The target is methionine--tRNA ligase from Candidatus Kaiserbacteria bacterium RIFCSPLOWO2_01_FULL_51_21.

Target sequence: MEQEKKDLITLEDFKKVDLRIGTIRTAELVPNTDKLLRLLVDLGEEEPRQIIAGIAPFIPDPATLVGTQCVFVANMAPRELRGLVSSGMLLAARTKDGVFAFLRPTAELPVGTRLT

Starting nanobody, numbered sequentially: QVQLQESGGGLVQAGGSLRLSCAASGRTDEIEAIGWFRQAPGKEREFVATIYLYLDLTYYTDSVKGRFTISRDNAKNTVYLQMNSLKPDDTAVYYCAALTDFDSDSLDPKEYAYWGQGTQVTVSS

Computed backbone of the complex, before any changes:
Amino acid sequence: MEQEKKDLITLEDFKKVDLRIGTIRTAELVPNTDKLLRLLVDLGEEEPRQIIAGIAPFIPDPATLVGTQCVFVANMAPRELRGLVSSGMLLAARTKDGVFAFLRPTAELPVGTRLT
Amino acid sequence: QVQLQESGGGLVQAGGSLRLSCAASGRTDEIEAIGWFRQAPGKEREFVATIYLYLDLTYYTDSVKGRFTISRDNAKNTVYLQMNSLKPDDTAVYYCAALTDFDSDSLDPKEYAYWGQGTQVTVSS
Repeated sequence: MEQEKKDLITLEDFKKVDLRIGTIRTAELVPNTDKLLRLLVDLGEEEPRQIIAGIAPFIPDPATLVGTQCVFVANMAPRELRGLVSSGMLLAARTKDGVFAFLRPTAELPVGTRLT
Repeated sequence: QVQLQESGGGLVQAGGSLRLSCAASGRTDEIEAIGWFRQAPGKEREFVATIYLYLDLTYYTDSVKGRFTISRDNAKNTVYLQMNSLKPDDTAVYYCAALTDFDSDSLDPKEYAYWGQGTQVTVSS
């Protein structure tokens, strides 16, 4: 499948996206779904957030995610997935050949560190 | 915008076969999965089968496992539902639908952003 080009954005547009380093505190399969994990994510706020991610097929054991730092979009509008509220988005990459990867910092950072 | 067009429906005797096609056009690079759903008169739309396009990962509802096969061609703009050993209970309008959100569950019809118009499958005894 050929990728279509996306329109250019301004720096002002890019700055609307709140990207942060978060630590996954829990990760559980969502029952009766084909790929949903329920994550509790520490973004340096008063309480961890619930974020639903469609990554279960790529993660044989969700427990391996616990304690890892990843990149999250912190200002996604909350949305409901299978009756669960998701208040953010985990960033990940995949290739057409089936390689799947998270984006991680090269060094451990304070939880909630904002990306620029 | 994604547009979906079903074809291949019709009348068939019990035990027979049909092949449904779902042709996708528009921004097809945004499609994560194509699902087939069906709706019999007086019933809610139910999940039949899905294929994730970049992994060829497939899921089927229990009542069609072993009888139905979802696949796609190399161009990846058309998804097929091969329906074998058809039963009268398979009679329904069949819809294809496109899932564009990576974080959505493919089994839930509410998660699909784009729908075809449907094609009637009638299985006579």

All structures here are computed, and every gain, loss or tie in affinity is an estimate rather than a measurement.

## Mutant 1

Asp29→Phe, Tyr59→Phe and Phe102→Asp together are expected to reduce affinity, so the starting design remains the incumbent. In CDR3, Asp102 keeps the backbone hydrogen bond to target Lys35 but loses the ring's packing against target Gly54, Ile55, Phe58 and Arg94. Phe59 in CDR2 gives up a hydrogen bond to the backbone of target Asp34. These unreplaced contacts may outweigh the new packing of CDR1's Phe29 on target Gln3 and Glu4.

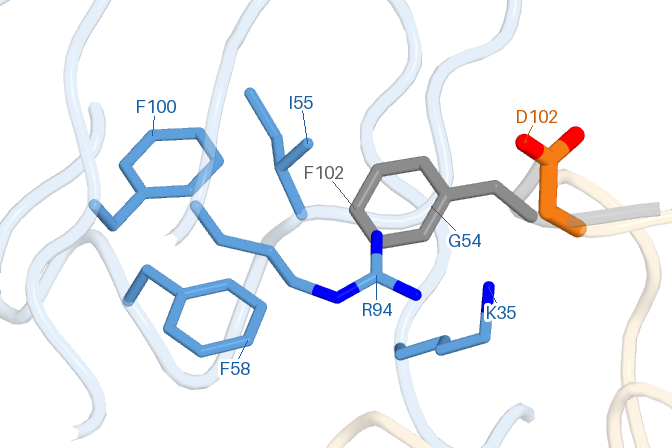
Phe102→Asp, old side chain gray and new orange, with target Lys35, Phe58 and Arg94 in blue. In every panel, a dashed line is a polar contact in that particular model; the text follows the consensus of the predictions, so the two can differ.

## Mutant 2

With Arg27→His, Asp29→Asn and Tyr52→His, predicted affinity is about unchanged, and none is kept. In CDR1, His27 gains a hydrogen bond to target Glu4, and Asn29 removes a negative charge near it. In CDR2, His52 preserves tyrosine's hydrogen bond to target Asp34 and its packing against target Lys35.

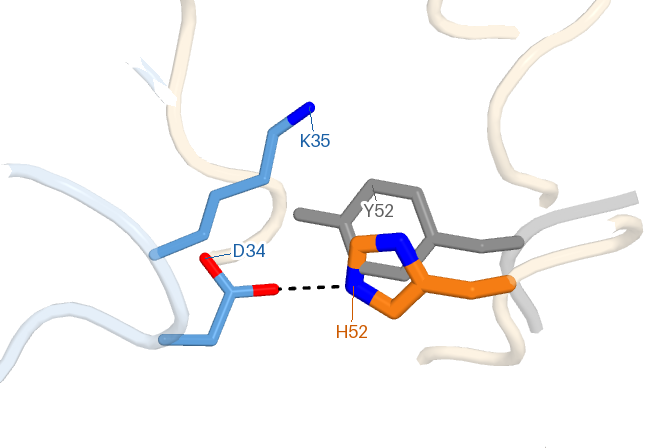
Tyr52→His with target Asp34 and Lys35.

## Mutant 3

The mutant carrying Phe102→Gln, Asp105→Glu and Glu111→Tyr, all in CDR3, is predicted to bind worse and is dropped. Glu105 retains the salt bridge to target Arg82, and Tyr111 rests against target Leu81. Gln102 keeps only its backbone hydrogen bond, so uncompensated loss of the ring's packing is again a plausible cost.

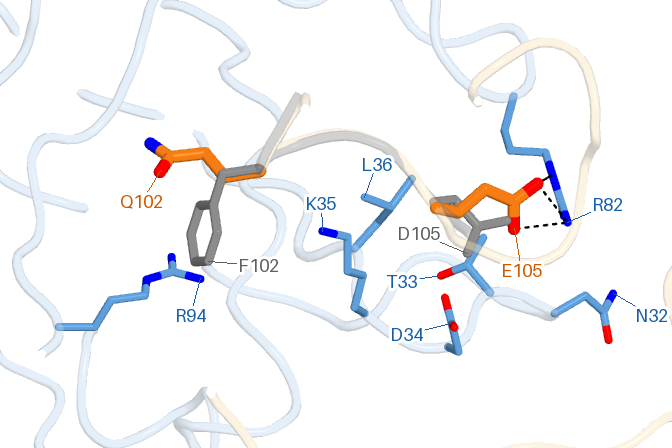
Asp105→Glu and Phe102→Gln with target Lys35, Arg82 and Arg94.

## Mutant 4

Asp29→Phe, Leu55→Gly and Leu107→Arg are expected to enhance affinity, and this mutant becomes the incumbent. Phe29 replaces a like-charge pairing near target Glu4 with packing against target Glu4 and Lys6. Gly55 in CDR2 surrenders leucine's contact with target Phe58. In CDR3, Arg107 forms a salt bridge with target Asp34, where leucine offered only packing. Better charge matching may help, though the substitutions are not separated here.

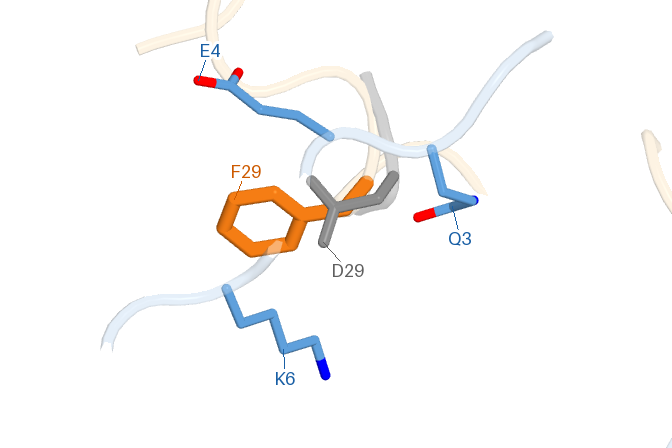
Asp29→Phe with target Gln3, Glu4 and Lys6, the old binder overlaid on the new pose.

## Mutant 5

Phe29→Thr leaves predicted affinity much the same, and Phe29 stays. Threonine lies against target Gln3 and Glu4, whereas the ring met target Glu4 and Lys6. The target's N-terminal stretch apparently needs no aromatic partner here.

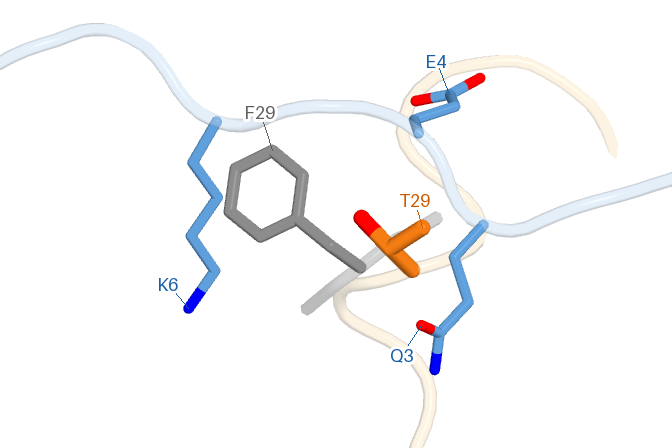
Phe29→Thr with target Gln3, Glu4 and Lys6.

## Mutant 6

With Asp105→Thr alone, predicted affinity decreases sharply, so Asp105 is retained. The aspartate forms a salt bridge with target Arg82, and the mutant cannot be placed reliably on the target. Neutral threonine cannot supply that charge pair, which seems to matter more than any repulsion from nearby target Asp34.

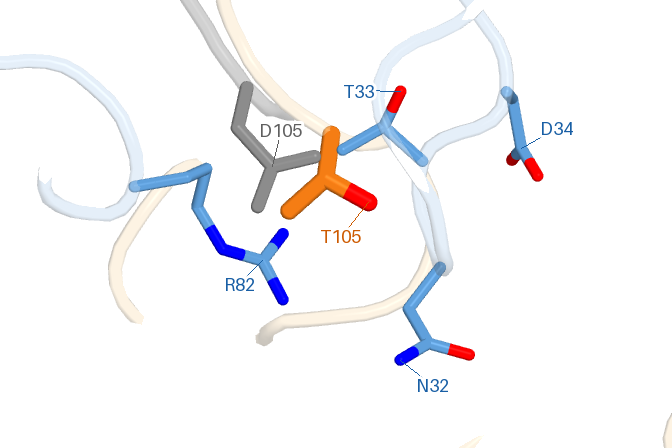
Asp105→Thr with target Asp34 and Arg82.

## Mutant 7

Combining Thr28→Asp, Phe29→Trp and Asp103→Glu is expected to reduce affinity greatly, and the incumbent stands. Asp28 loses a hydrogen bond to the backbone of target Glu2, while Trp29 still meets target Glu4. In CDR3, Glu103 bonds to target Gly54 backbone to backbone, but lacks aspartate's packing on target Ala53 and salt bridge to target Arg79. The longer acid may fit poorly, although the CDR1 substitutions could also contribute.

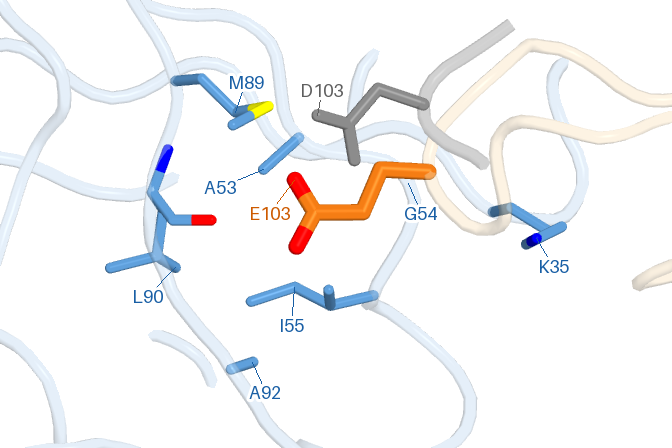
Asp103→Glu with target Ala53, Gly54 and Ile55.

## Mutant 8

Tyr52→Phe, Tyr59→Glu and Asp103→Met yield a mutant predicted to bind far worse, and it is discarded. With no dependable pose, only the old contacts offer clues. Met103 cannot form the salt bridge to target Arg79, and Glu59 puts an acid where tyrosine lay against target Asp34. Phe52 conserves the ring that met target Lys35.

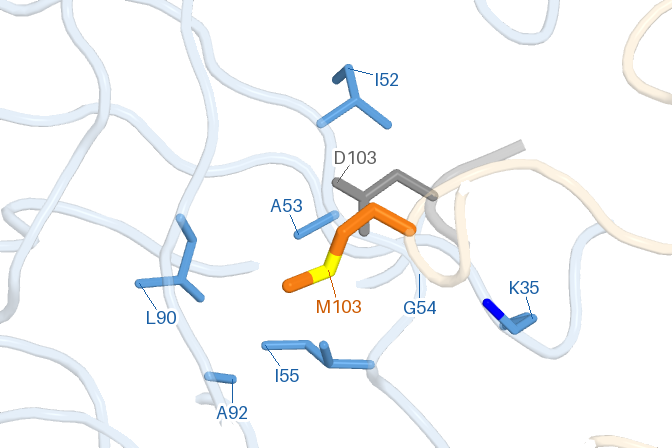
Asp103→Met with target Ala53, Gly54 and Ile55.

## Mutant 9

With Leu53→Trp, Tyr59→Phe and Phe102→Asp, predicted affinity increases, and all three join the incumbent. In CDR2, Trp53 leans on target Lys96 where leucine met target Met1, and Phe59 contacts target Lys35 as well as Asp34. Asp102 trades aromatic packing for salt bridges to target Lys35 and Arg94, while the binder's Glu32 loses its own bridge to that arginine.

Phe59 and Asp102 also appear in mutant 1, where Asp102 makes neither bridge. Their value therefore seems to depend on the surrounding sequence.

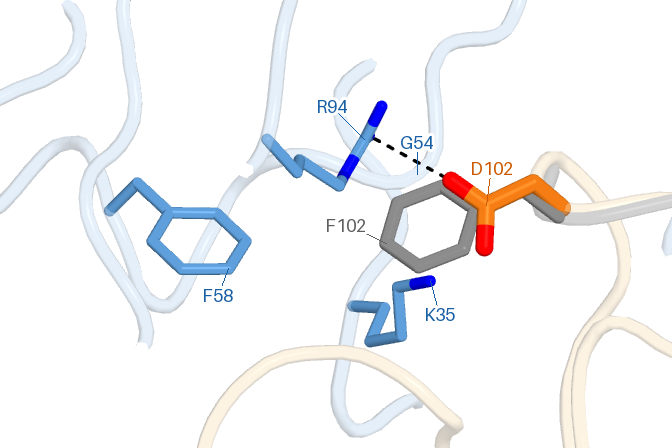
Phe102→Asp with target Lys35, Gly54, Phe58 and Arg94.

## Mutant 10

Leu57→Glu is expected to reduce affinity severely and is not kept. This CDR2 leucine sits against Pro57 and Phe58 in a target helix. The mutant's binding mode is uncertain, but a carboxylate probably suits this nonpolar patch poorly because it is costly to strip of water.

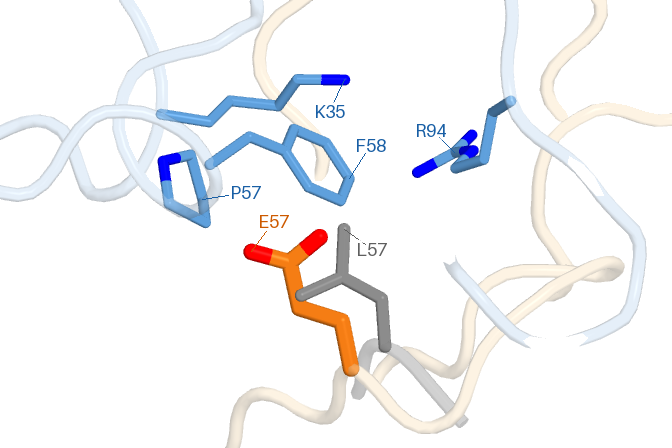
Leu57→Glu with target Pro57 and Phe58.

## Mutant 11

After Phe29→Pro, Asp102→Ala and Asp105→Leu, predicted affinity decreases steeply, leaving the incumbent in place. No convincing complex emerges. The mutant lacks the acids that paired with target Lys35, Arg94 and Arg82, as well as the ring beside target Glu4 and Lys6. Judging by mutant 6, losing Asp105 might be enough.

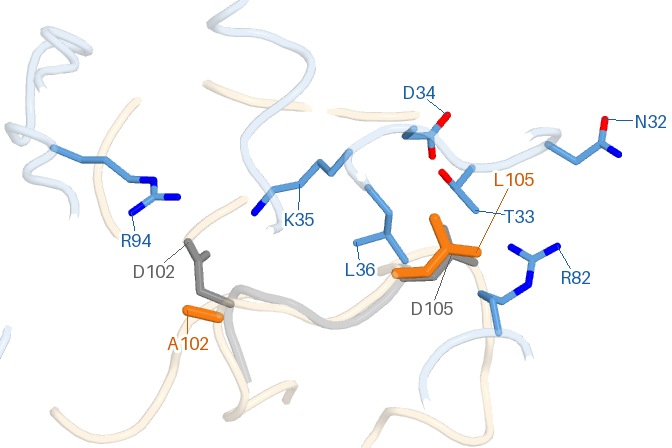
Asp105→Leu and Asp102→Ala overlaid on the earlier pose, with target Lys35, Arg82 and Arg94.

## Mutant 12

The mutant with Gly55→Ile, Leu57→Lys and Phe59→Tyr is predicted to bind much worse and is set aside. Its pose is unresolved. Branched isoleucine might disturb the backbone hydrogen bond from Gly55 to target Lys96, and Lys57 would bring charge to target Pro57 and Phe58. Tyr59 restores a hydroxyl to the ring beside target Asp34 and Lys35.

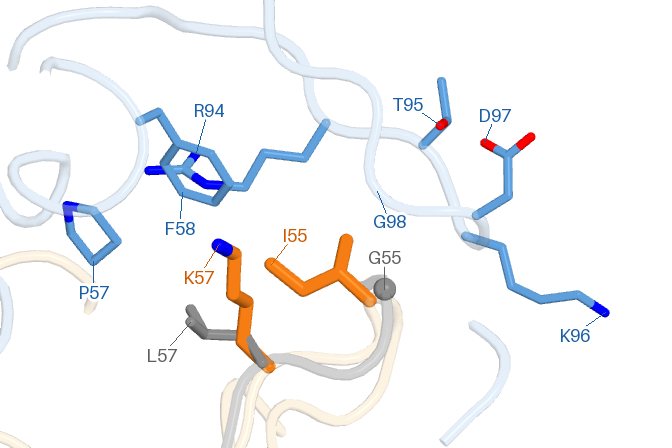
Gly55→Ile and Leu57→Lys overlaid on the earlier pose, with target Pro57, Phe58 and Lys96.

## Mutant 13

Ser106→Asn is expected to enhance affinity and is carried forward. This CDR3 serine only grazes target Asp34, whereas asparagine packs against it and forms a hydrogen bond, probably thanks to its longer reach. Meanwhile, the salt bridge to target Arg79 made by the binder's Asp103 gives way to one from its Glu111.

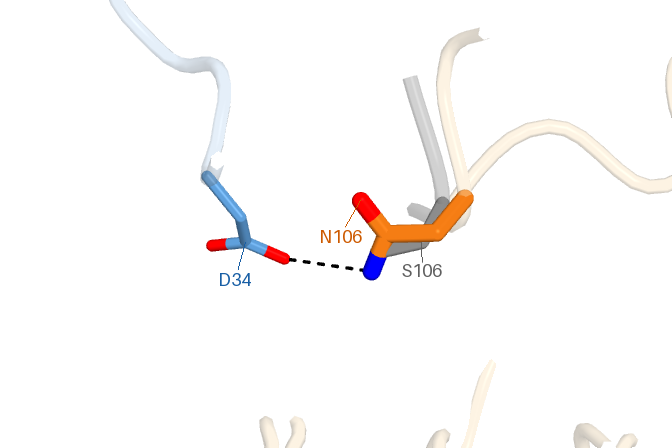
Ser106→Asn with target Asp34.

## Mutant 14

Thr28→Ile, Asp105→Lys and Glu111→Asp bring a large decrease in predicted affinity, and none is adopted. The complex cannot be modelled with confidence. Charge reversal at position 105, facing target Arg82, is the likeliest cause, though the shorter Asp111 might also fail to reach target Arg79. Thr28 has no consistent contact to lose.

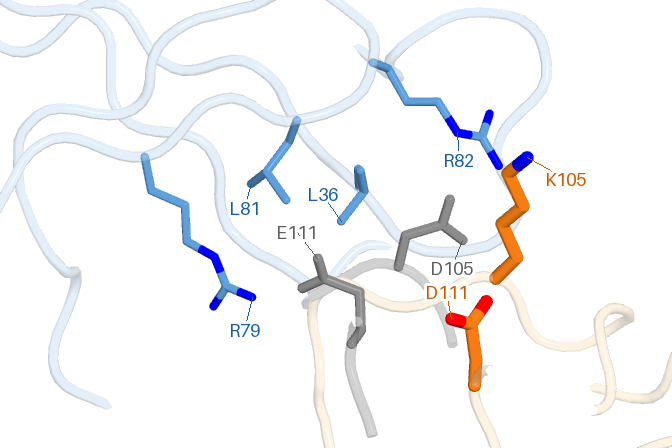
Asp105→Lys and Glu111→Asp with target Arg79 and Arg82.

## Mutant 15

The reversion Phe29→Asp has little effect on predicted affinity, and Phe29 remains. Packing against target Lys6 is exchanged for a like charge near target Glu4. This tolerance suggests that mutant 4 owes more to Gly55, Arg107 or both.

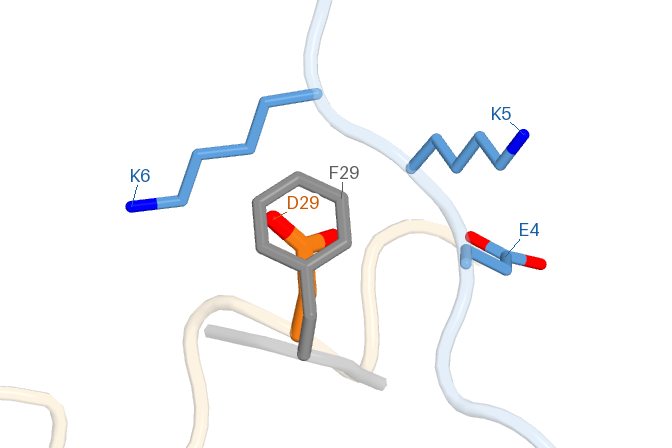
Phe29→Asp with target Glu4, Lys5 and Lys6.

## Mutant 16

With Gly26→Asp, Trp53→Tyr and Phe59→Trp, the nanobody is predicted to bind about as well, so the incumbent is unchanged. Neither residue at position 26 engages the target consistently. Trp59 extends to target Pro57, but Tyr53 only brushes target Lys96, and Asp102 loses its bridge to target Lys35. Gains and losses may cancel.

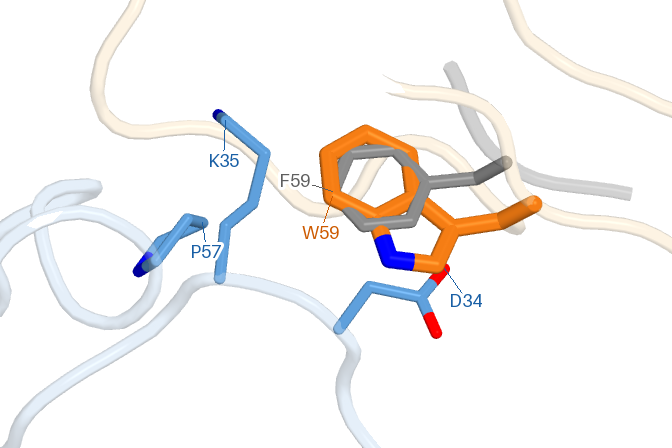
Phe59→Trp with target Asp34, Lys35 and Pro57.

## Mutant 17

Trp53→Phe is expected to leave affinity roughly level, and tryptophan stays. The smaller ring loses most of the packing against target Thr95 and Lys96, which suggests that this contact contributes little.

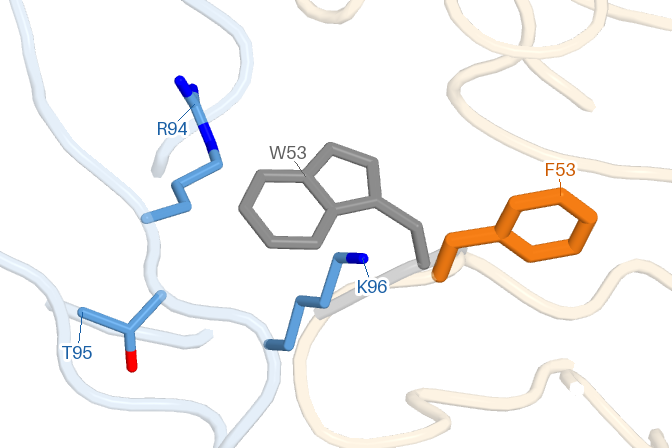
Trp53→Phe with target Arg94, Thr95 and Lys96.

## Mutant 18

Arg27→Tyr makes no appreciable difference to predicted affinity and is not retained. Arginine skims target Asp7 and tyrosine skims target Lys6, consistent with a peripheral position.

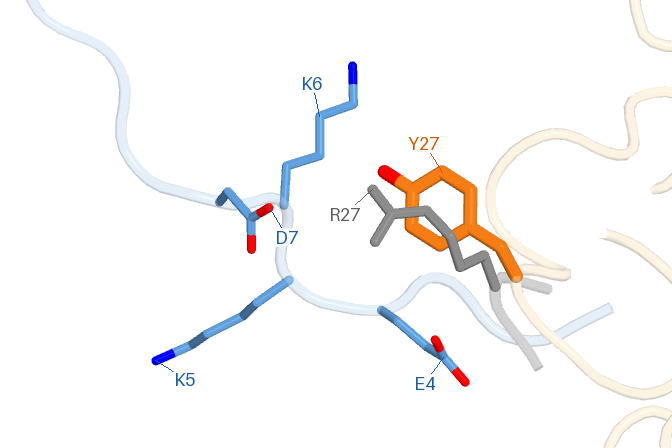
Arg27→Tyr with target Lys6 and Asp7.

## What the predictions favor

The best design overall is mutant 13, predicted to bind far better than the start, with a confidently modelled interface. It carries Asp29→Phe, Leu53→Trp, Leu55→Gly, Tyr59→Phe, Phe102→Asp, Ser106→Asn and Leu107→Arg.

Final sequence: QVQLQESGGGLVQAGGSLRLSCAASGRTFEIEAIGWFRQAPGKEREFVATIYWYGDLTFYTDSVKGRFTISRDNAKNTVYLQMNSLKPDDTAVYYCAALTDDDSDNRDPKEYAYWGQGTQVTVSS

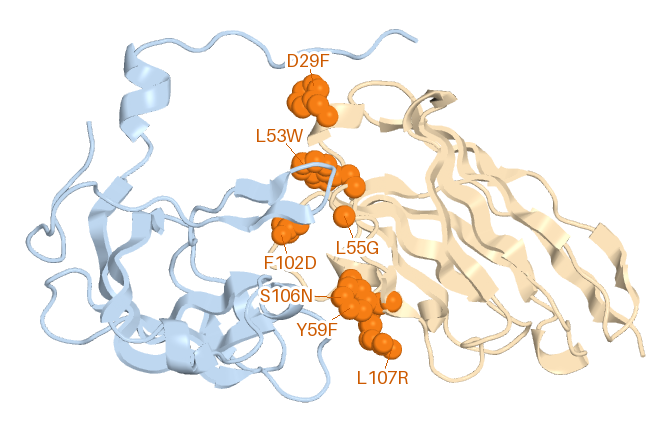
The final complex, target pale blue and binder pale orange, with side chains that differ from the start as orange spheres.

The predictions favor an acidic CDR3 facing the target's basic residues. Asp105, paired with target Arg82, has the most direct support. Asp101 and Glu111 pair with target Arg79, and Asp103 fits against target Ala53 and Gly54. Position 102 accommodates either a packing phenylalanine or an aspartate, the latter apparently only where it bridges target Lys35 and Arg94. The acidic target Asp34 is best met by hydrogen-bond donors and positive charge: Asn106 improves predicted affinity alone, while Arg107 is supported only in combination.

In CDR2, the favored arrangement has nonpolar Leu57 against target Pro57, aromatic rings at 52, 54 and 59 around target Lys35 and Phe58, and Gly55 beside the backbone of target Lys96. Positions 27 and 29 tolerate several side chains, and position 53 accepts a smaller ring.

The predictions argue most clearly against removing the acid at 105 or placing a charge at 57. Replacing Asp103 or putting a branched residue at 55 also looks risky, though that evidence comes only from combined substitutions.